Fitting a minibinder to a strand edge of a thioredoxin family protein

The edge of a β-strand offers backbone groups that need hydrogen-bond partners, while the nonpolar side chains around it are best shielded from water. The site considered here, on a thioredoxin family protein from Adhaeribacter, posed both demands at once, with charged residues close by. Whether a mutation strengthened, weakened or maintained binding was decided by computation, and the structures too were computed rather than measured.

Target sequence: MPIQKATDTELRSLIFENARVVVKFTKTDCPVCERMGQTFRKLSEDARYQDVKFLLMDAAENPVSSKEVHLSGTPFFAVYLGGILIQCKLVAEENELEELLAELHKV

Starting minibinder, 93 residues: MSEAERRIEEFRRVLEEMAREFEAVPEGGDPSGFFFEYRPKDPLSAKAALIFRKFLRELYMLLVSDLSWSEKRRRAREAFDRALREIKRLVRQ

This is the structural model for those sequences.
Amino acid sequence: MPIQKATDTELRSLIFENARVVVKFTKTDCPVCERMGQTFRKLSEDARYQDVKFLLMDAAENPVSSKEVHLSGTPFFAVYLGGILIQCKLVAEENELEELLAELHKV
Amino acid sequence: MSEAERRIEEFRRVLEEMAREFEAVPEGGDPSGFFFEYRPKDPLSAKAALIFRKFLRELYMLLVSDLSWSEKRRRAREAFDRALREIKRLVRQ
């Protein structure tokens, strides 16, 4: 599934219109964000997550969403189940991101 | 108070928080501030989270609807009561 770039004004409809959503918050001049971006693209194409909507948000351009997830740095990831933020954290490795995505199917 | 009653009260407070977020959206305003965070910590709360998801979605659909604010509040109260009944059934099963 294609990764969709999203903004503060779009996030609400996206998290309620899609059962499972993961958001990557990123910024420019962030080498970990670049590496995790490759991982994010790979996982977005993985059959395990074909029912998950993958969103990309710039942390600086989207202060409302960044504040809501208690963003502490980048790359920051948040998972929403039916519009509810259920987990979020800094992620620097693929296995950590896979663990976060797994929260979306633990119901 | 029994363990069941403690858990029902715990989950009722979550529903009440969702209702407060609903009421905080200005009349005729953008629901962009309509936000909720919940992290289930055990199997029971994971099942309750399904009920919370359904309720929160119902509230969101009311917020984006063309209904009058008084009608939105009336339907939100009905949805709250349904969600609470489901919570009680879940805990007491």

In the starting model, binder Phe36 and Tyr38 paired backbone to backbone with target Leu85, whose side chain met binder Phe35 and Glu37. The preceding binder loop made backbone hydrogen bonds to target Arg12, and the binder's second helix lay across target Phe16 and Ile84. Each round introduced mutations into the template, meaning the best binder so far.

Round 1 tried Phe34→Glu/Glu37→Val/Leu50→Trp/Tyr60→Thr, and predicted binding was reduced. Binder Phe34 and Tyr60 had both rested against target Phe16, while Glu37 met target Leu85 and Leu50 met target Val107. The variant could not be placed reliably. Removing two aromatic neighbours of the target's ring was a plausible cause, although no mutation was tested separately.

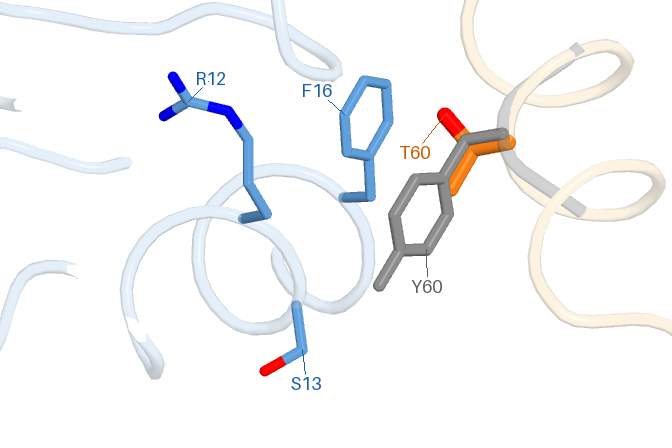
Tyr60→Thr overlaid on the template's pose near target Arg12, Ser13 and Phe16, with the old side chain gray, the new one orange and target residues blue. In every panel, a dashed line is a polar contact in that particular model; some don't hold up in repeat predictions, and the text doesn't count them.

In round 2, Pro31→Trp/Arg53→Leu ranked lower. The binder's loop proline had only grazed target Arg12, whereas its Arg53, on the second helix, had lain along target Leu81, Gly82 and Ile84. With no dependable model of the new complex, a disturbed loop could not be distinguished from poorer helix packing.

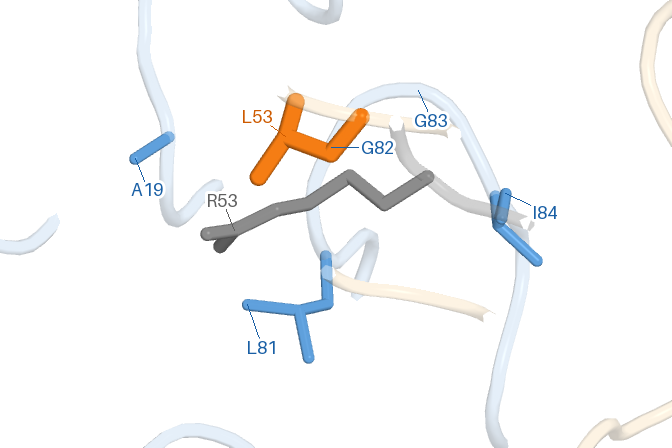
Arg53→Leu beside target Leu81, Gly82 and Ile84.

The modelled interaction got weaker in round 3, with Met18→Ala/Ser32→Asp/Phe34→Asp/Phe36→Tyr. Binder Met18 had been marginal to the interface, and Phe36 belonged to the paired strand. Aspartates might seem suited to target Arg12, but binder residues 32 and 34 had bonded to it through backbone, which requires no charge. The variant's position was uncertain; as in round 1, an acid may have been a poor replacement for the ring against target Phe16.

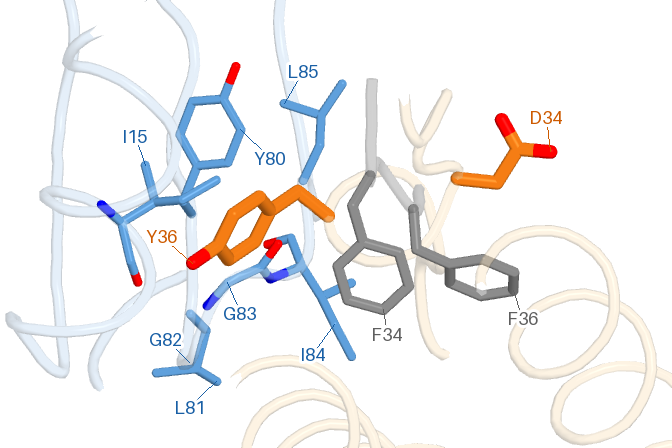
Phe36→Tyr and Phe34→Asp superimposed on the template's pose, with target Ile15, Tyr80, Ile84 and Leu85.

Round 4 made the single mutation Leu50→Ile, which was predicted to be helpful. On the second helix, leucine had packed against target Val107, whereas its β-branched isomer only skimmed that residue. This lighter contact did not explain the gain. The variant became the template.

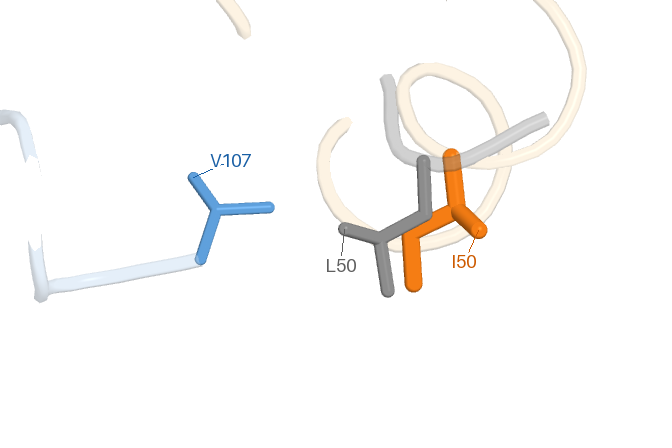
Leu50→Ile next to target Val107.

With Phe36→Glu in round 5, predicted binding was greatly reduced, and no clear binding arrangement emerged. The phenylalanine's hydrogen bond to target Leu85 used backbone atoms that glutamate also has. The ring may therefore have helped hold the binder's strand in position, a task poorly suited to a flexible, charged side chain.

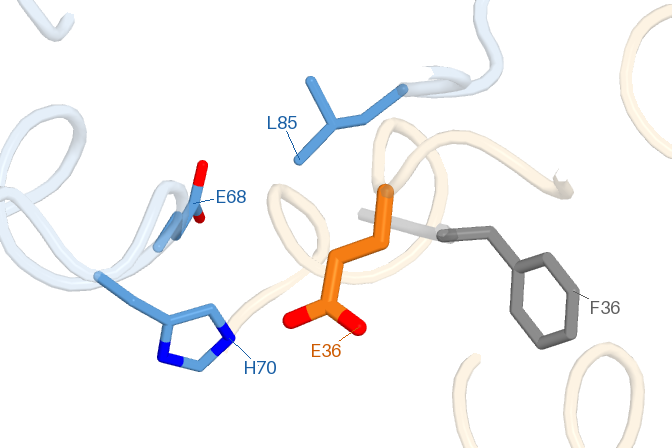
Phe36→Glu laid over the template's pose, near target Glu68, His70 and Leu85.

Round 6 introduced Leu56→Tyr, and the modelled interaction got much weaker. The leucine had reached from the second helix to target Phe16 and Ile84. The variant had no trustworthy placement, but the larger tyrosine may have lacked room among this template's side chains.

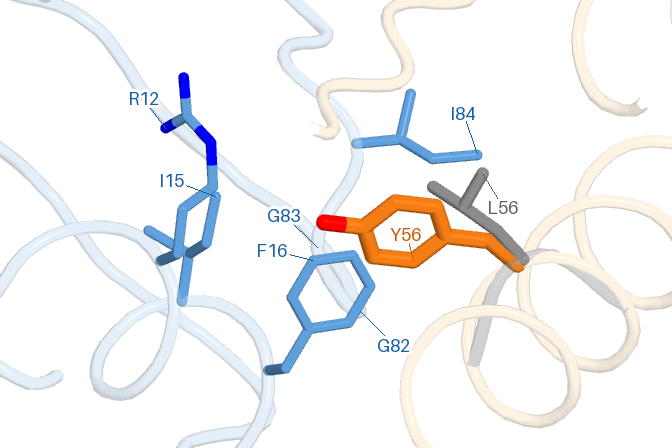
Leu56→Tyr overlaid on the template's pose, with target Phe16, Gly82, Gly83 and Ile84.

In round 7, Phe36→Leu/Glu37→Arg/Tyr38→Asp/Arg53→Ser ranked far lower. Three consecutive binder strand residues, all engaging target Leu85, were replaced, along with the arginine that covered target Leu81, Gly82 and Ile84. The new contacts could not be established. Disruption of the strand was a reasonable suspicion, since it lost both aromatic residues and aspartate is a poor strand former.

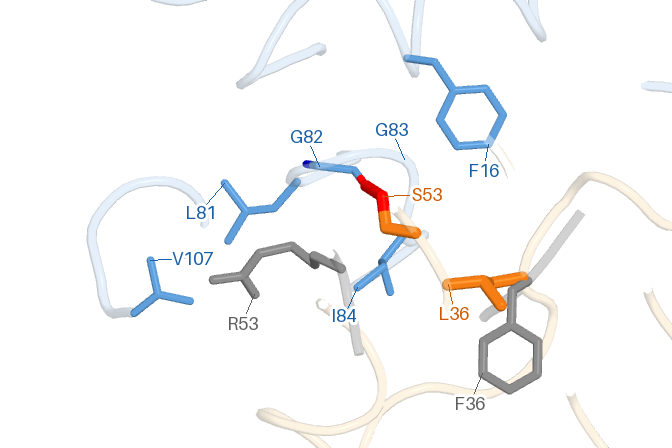
Arg53→Ser and Phe36→Leu with target Phe16, Leu81, Gly82 and Ile84.

Round 8 combined Arg53→Ala/Leu56→Tyr, and predicted binding was improved. Binder Ala53 still touched target Leu81 and Gly82 but no longer reached Ile84. The tyrosine sat against target Phe16 and Ile84, and Met18, from the binder's first helix, now packed against that isoleucine too. The only difference from the round 6 variant was the alanine, which suggested that shortening the arginine made room for the ring one helical turn away. Alanine was not tested alone, and both mutations entered the template.

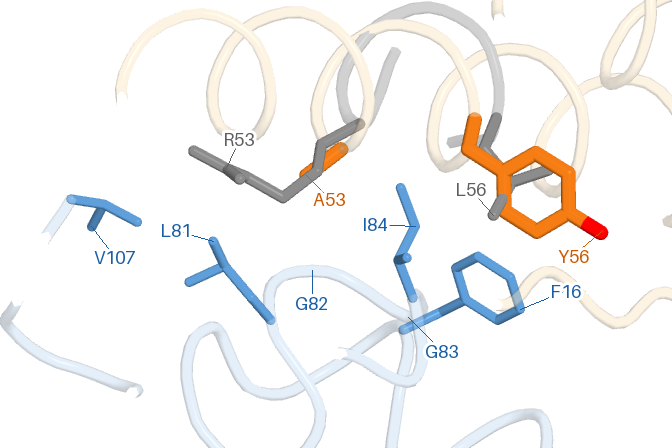
Arg53→Ala/Leu56→Tyr facing target Phe16, Leu81, Gly82 and Ile84.

Round 9 brought Ser32→Lys/Phe35→His/Ser45→Glu/Ala49→Leu, and the modelled interaction got much stronger. Binder Ala49 had hardly reached target Leu81, whereas leucine spanned target Leu81, Ile84 and Ile86. Binder His35 kept the phenylalanine's contacts with target Glu68 and Leu85 and added a hydrogen bond to that glutamate's backbone. Binder Lys32 preserved the backbone bond to target Arg12, and position 45 made no lasting contact before or after.

Elsewhere, binder Tyr60 regained contact with target Arg12, while binder Arg39 lost a hydrogen bond to target Gln87. Fuller nonpolar packing and the histidine's bond were likely contributors, but the credit could not be divided. All four mutations were carried forward.

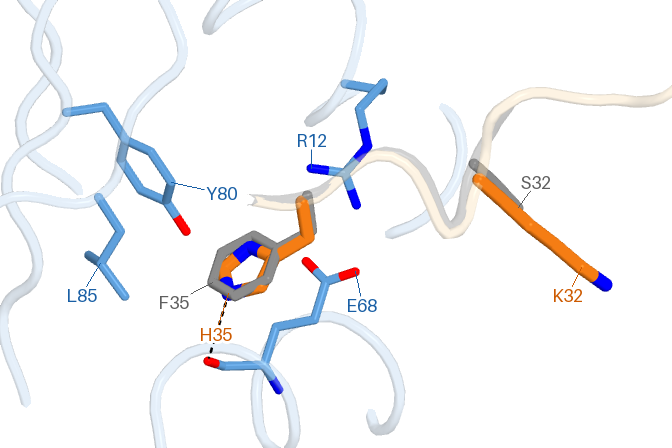
Phe35→His and Ser32→Lys with target Arg12, Glu68, Tyr80 and Leu85.

In round 10, Glu37→Ala/Lys47→Arg/Arg57→Met/Tyr60→Phe was predicted to be very harmful. In the template, Glu37 hydrogen-bonded to target His70 and Arg57 to the backbone of target Phe16. Binder Tyr60 lay against target Arg12 and Phe16, while binder Lys47 was peripheral. The variant could not be positioned with confidence, but alanine and methionine side chains cannot replace those hydrogen bonds, which offered a possible explanation.

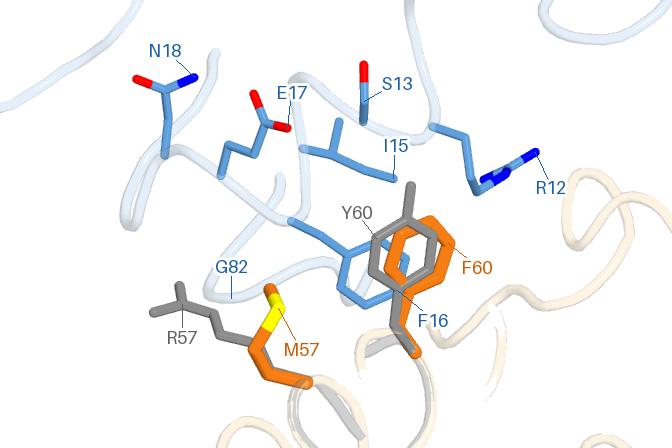
Arg57→Met and Tyr60→Phe superimposed on the template's pose, near target Arg12, Ser13, Phe16 and Glu17.

Round 11 tested Phe36→Arg/Tyr56→Ala, which ranked far lower. Binder Arg36 kept the backbone pairing with target Leu85 and touched target Ile84, and binder Arg39 recovered its bond to target Gln87. Alanine, however, fell short of target Phe16, and binder Met18 lost its packing with target Ile84. A gap in the nonpolar contact seemed likely, although replacing the strand's phenylalanine may also have mattered.

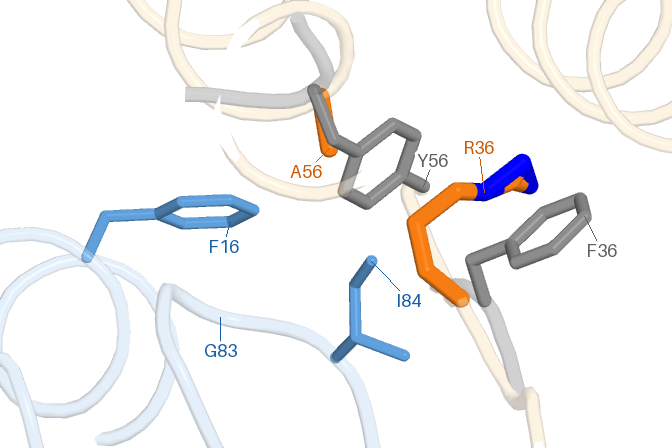
Phe36→Arg/Tyr56→Ala beside target Phe16, Gly83 and Ile84.

After Lys32→Arg/Arg39→Lys in round 12, predicted binding was essentially unchanged. Both loop mutations conserved positive charge, and binder residue 32 retained its backbone bond to target Arg12. Binder Lys39 packed and hydrogen-bonded with target Gln87, which the arginine had only brushed, but binder Phe34 lost its bond to target Arg12. Gain and loss may have cancelled, and the template was kept.

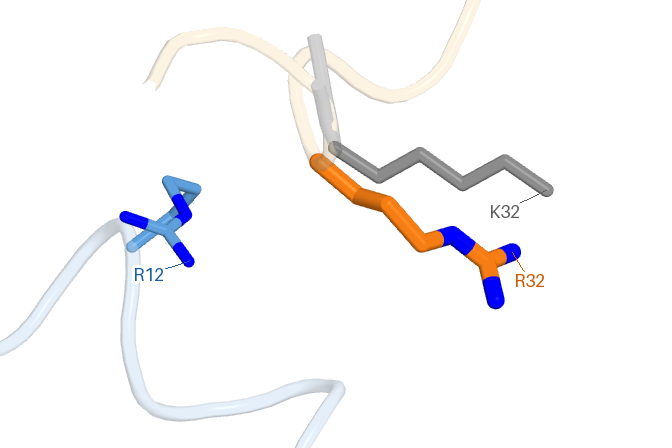
Lys32→Arg alongside target Arg12.

Round 13 paired Glu37→Tyr/Tyr56→Thr, and the modelled interaction got weaker. Binder Tyr37 stayed against target Leu85 without bonding to target His70. The threonine kept contact with target Ile84 and bonded to the backbone of target Gly82, but no longer reached target Phe16. Although binder Arg39 gained contact with target Ile86, the binder lost Met18's packing and the hydrogen bonds of Phe34 and His35. The new contacts apparently did not repay these losses.

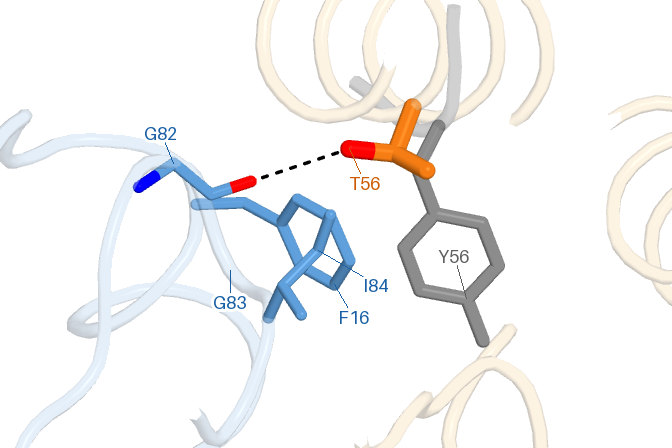
Tyr56→Thr among target Phe16, Gly82, Gly83 and Ile84.

Phe52→Pro, in round 14, sharply reduced predicted binding. Neither side chain had more than glancing contact with target Ile84, but proline lacks the amide hydrogen that a helix needs and may have distorted the second helix. Consistent with a shift, binder Leu49 left target Ile86, while binder Ala46 and Tyr56 picked up target Lys106 and Gly83, respectively.

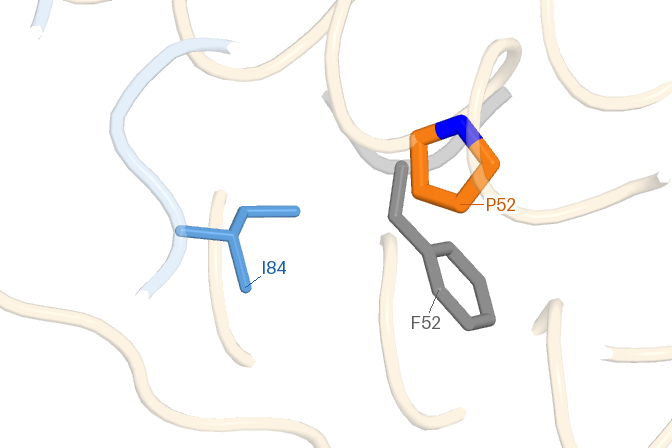
Phe52→Pro near target Ile84.

In round 15, His35→Lys/Glu37→Tyr was predicted to be harmful. The lysine still touched target Glu68 but lost the bond to its backbone and the contact with target Leu85. The tyrosine lay against target Leu85 and Ile86 without glutamate's bond to target His70. Gains elsewhere, including a salt bridge from binder Arg39 to target Glu103, seemingly could not replace the original hydrogen bonds.

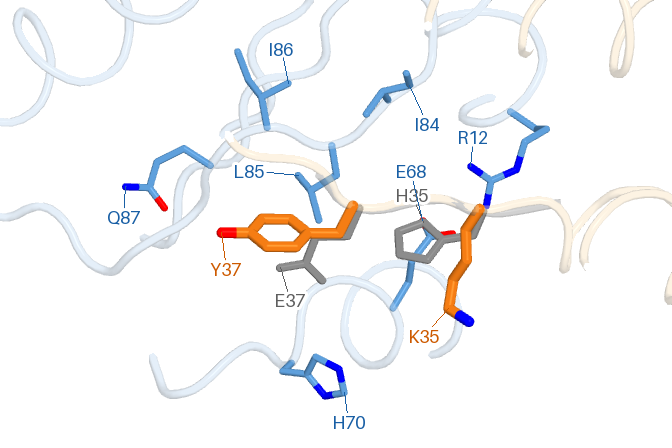
His35→Lys/Glu37→Tyr with target Glu68, His70, Leu85 and Ile86.

Round 16 examined Tyr56→His, and the variant ranked lower. Histidine still met target Phe16 and Ile84, yet binder Met18 lost its packing with target Ile84, and binder His35 its bond to target Glu68. The smaller, more polar ring probably filled the space beside binder Ala53 less well, in keeping with the alanine and threonine variants at position 56.

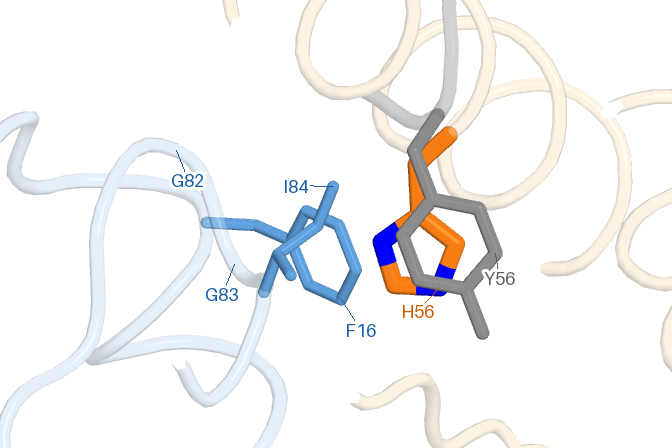
Tyr56→His beside target Phe16, Gly82, Gly83 and Ile84.

The best design overall was the template from round 9, carrying Ser32→Lys/Phe35→His/Ser45→Glu/Ala49→Leu/Leu50→Ile/Arg53→Ala/Leu56→Tyr. It ranked far higher than the start, and its interface was predicted with confidence.

Its sequence: MSEAERRIEEFRRVLEEMAREFEAVPEGGDPKGFHFEYRPKDPLEAKALIIFAKFYRELYMLLVSDLSWSEKRRRAREAFDRALREIKRLVRQ

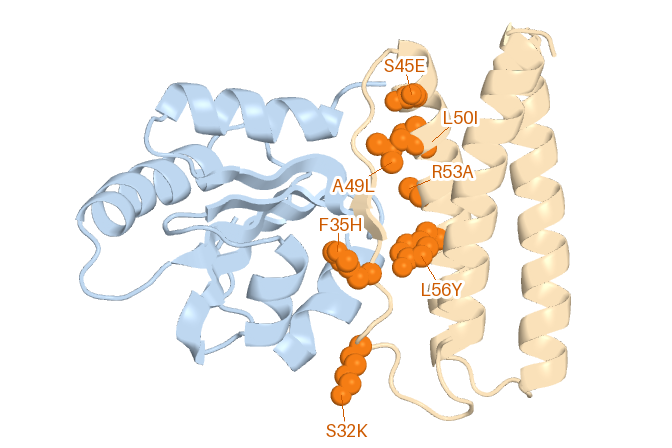
The whole final complex, with the target pale blue, the binder pale orange and side chains that differ from the start as orange spheres.

The predictions favored a binder that paired the backbone of residues 36 and 38 with target Leu85 and covered the adjacent nonpolar surface. That cover came from binder Leu49 against target Leu81, Ile84 and Ile86, binder Met18 against target Ile84, and aromatic rings at binder positions 34, 56 and 60 around target Phe16. Tyrosine at 56 was favored with a small alanine at 53, but not with arginine there. The preferred polar side chains were binder His35, Glu37 and Arg57, bonding respectively to the target's Glu68 backbone, His70 and Phe16 backbone. Binder position 32, with its backbone bond to target Arg12, accepted lysine or arginine.

The predictions argued most directly against glutamate at binder position 36, proline at 52 and histidine at 56. Less certainly, because the mutations came in groups, they also disfavored acids at 34, small residues at 56 and giving up the hydrogen bonds at 35, 37 and 57.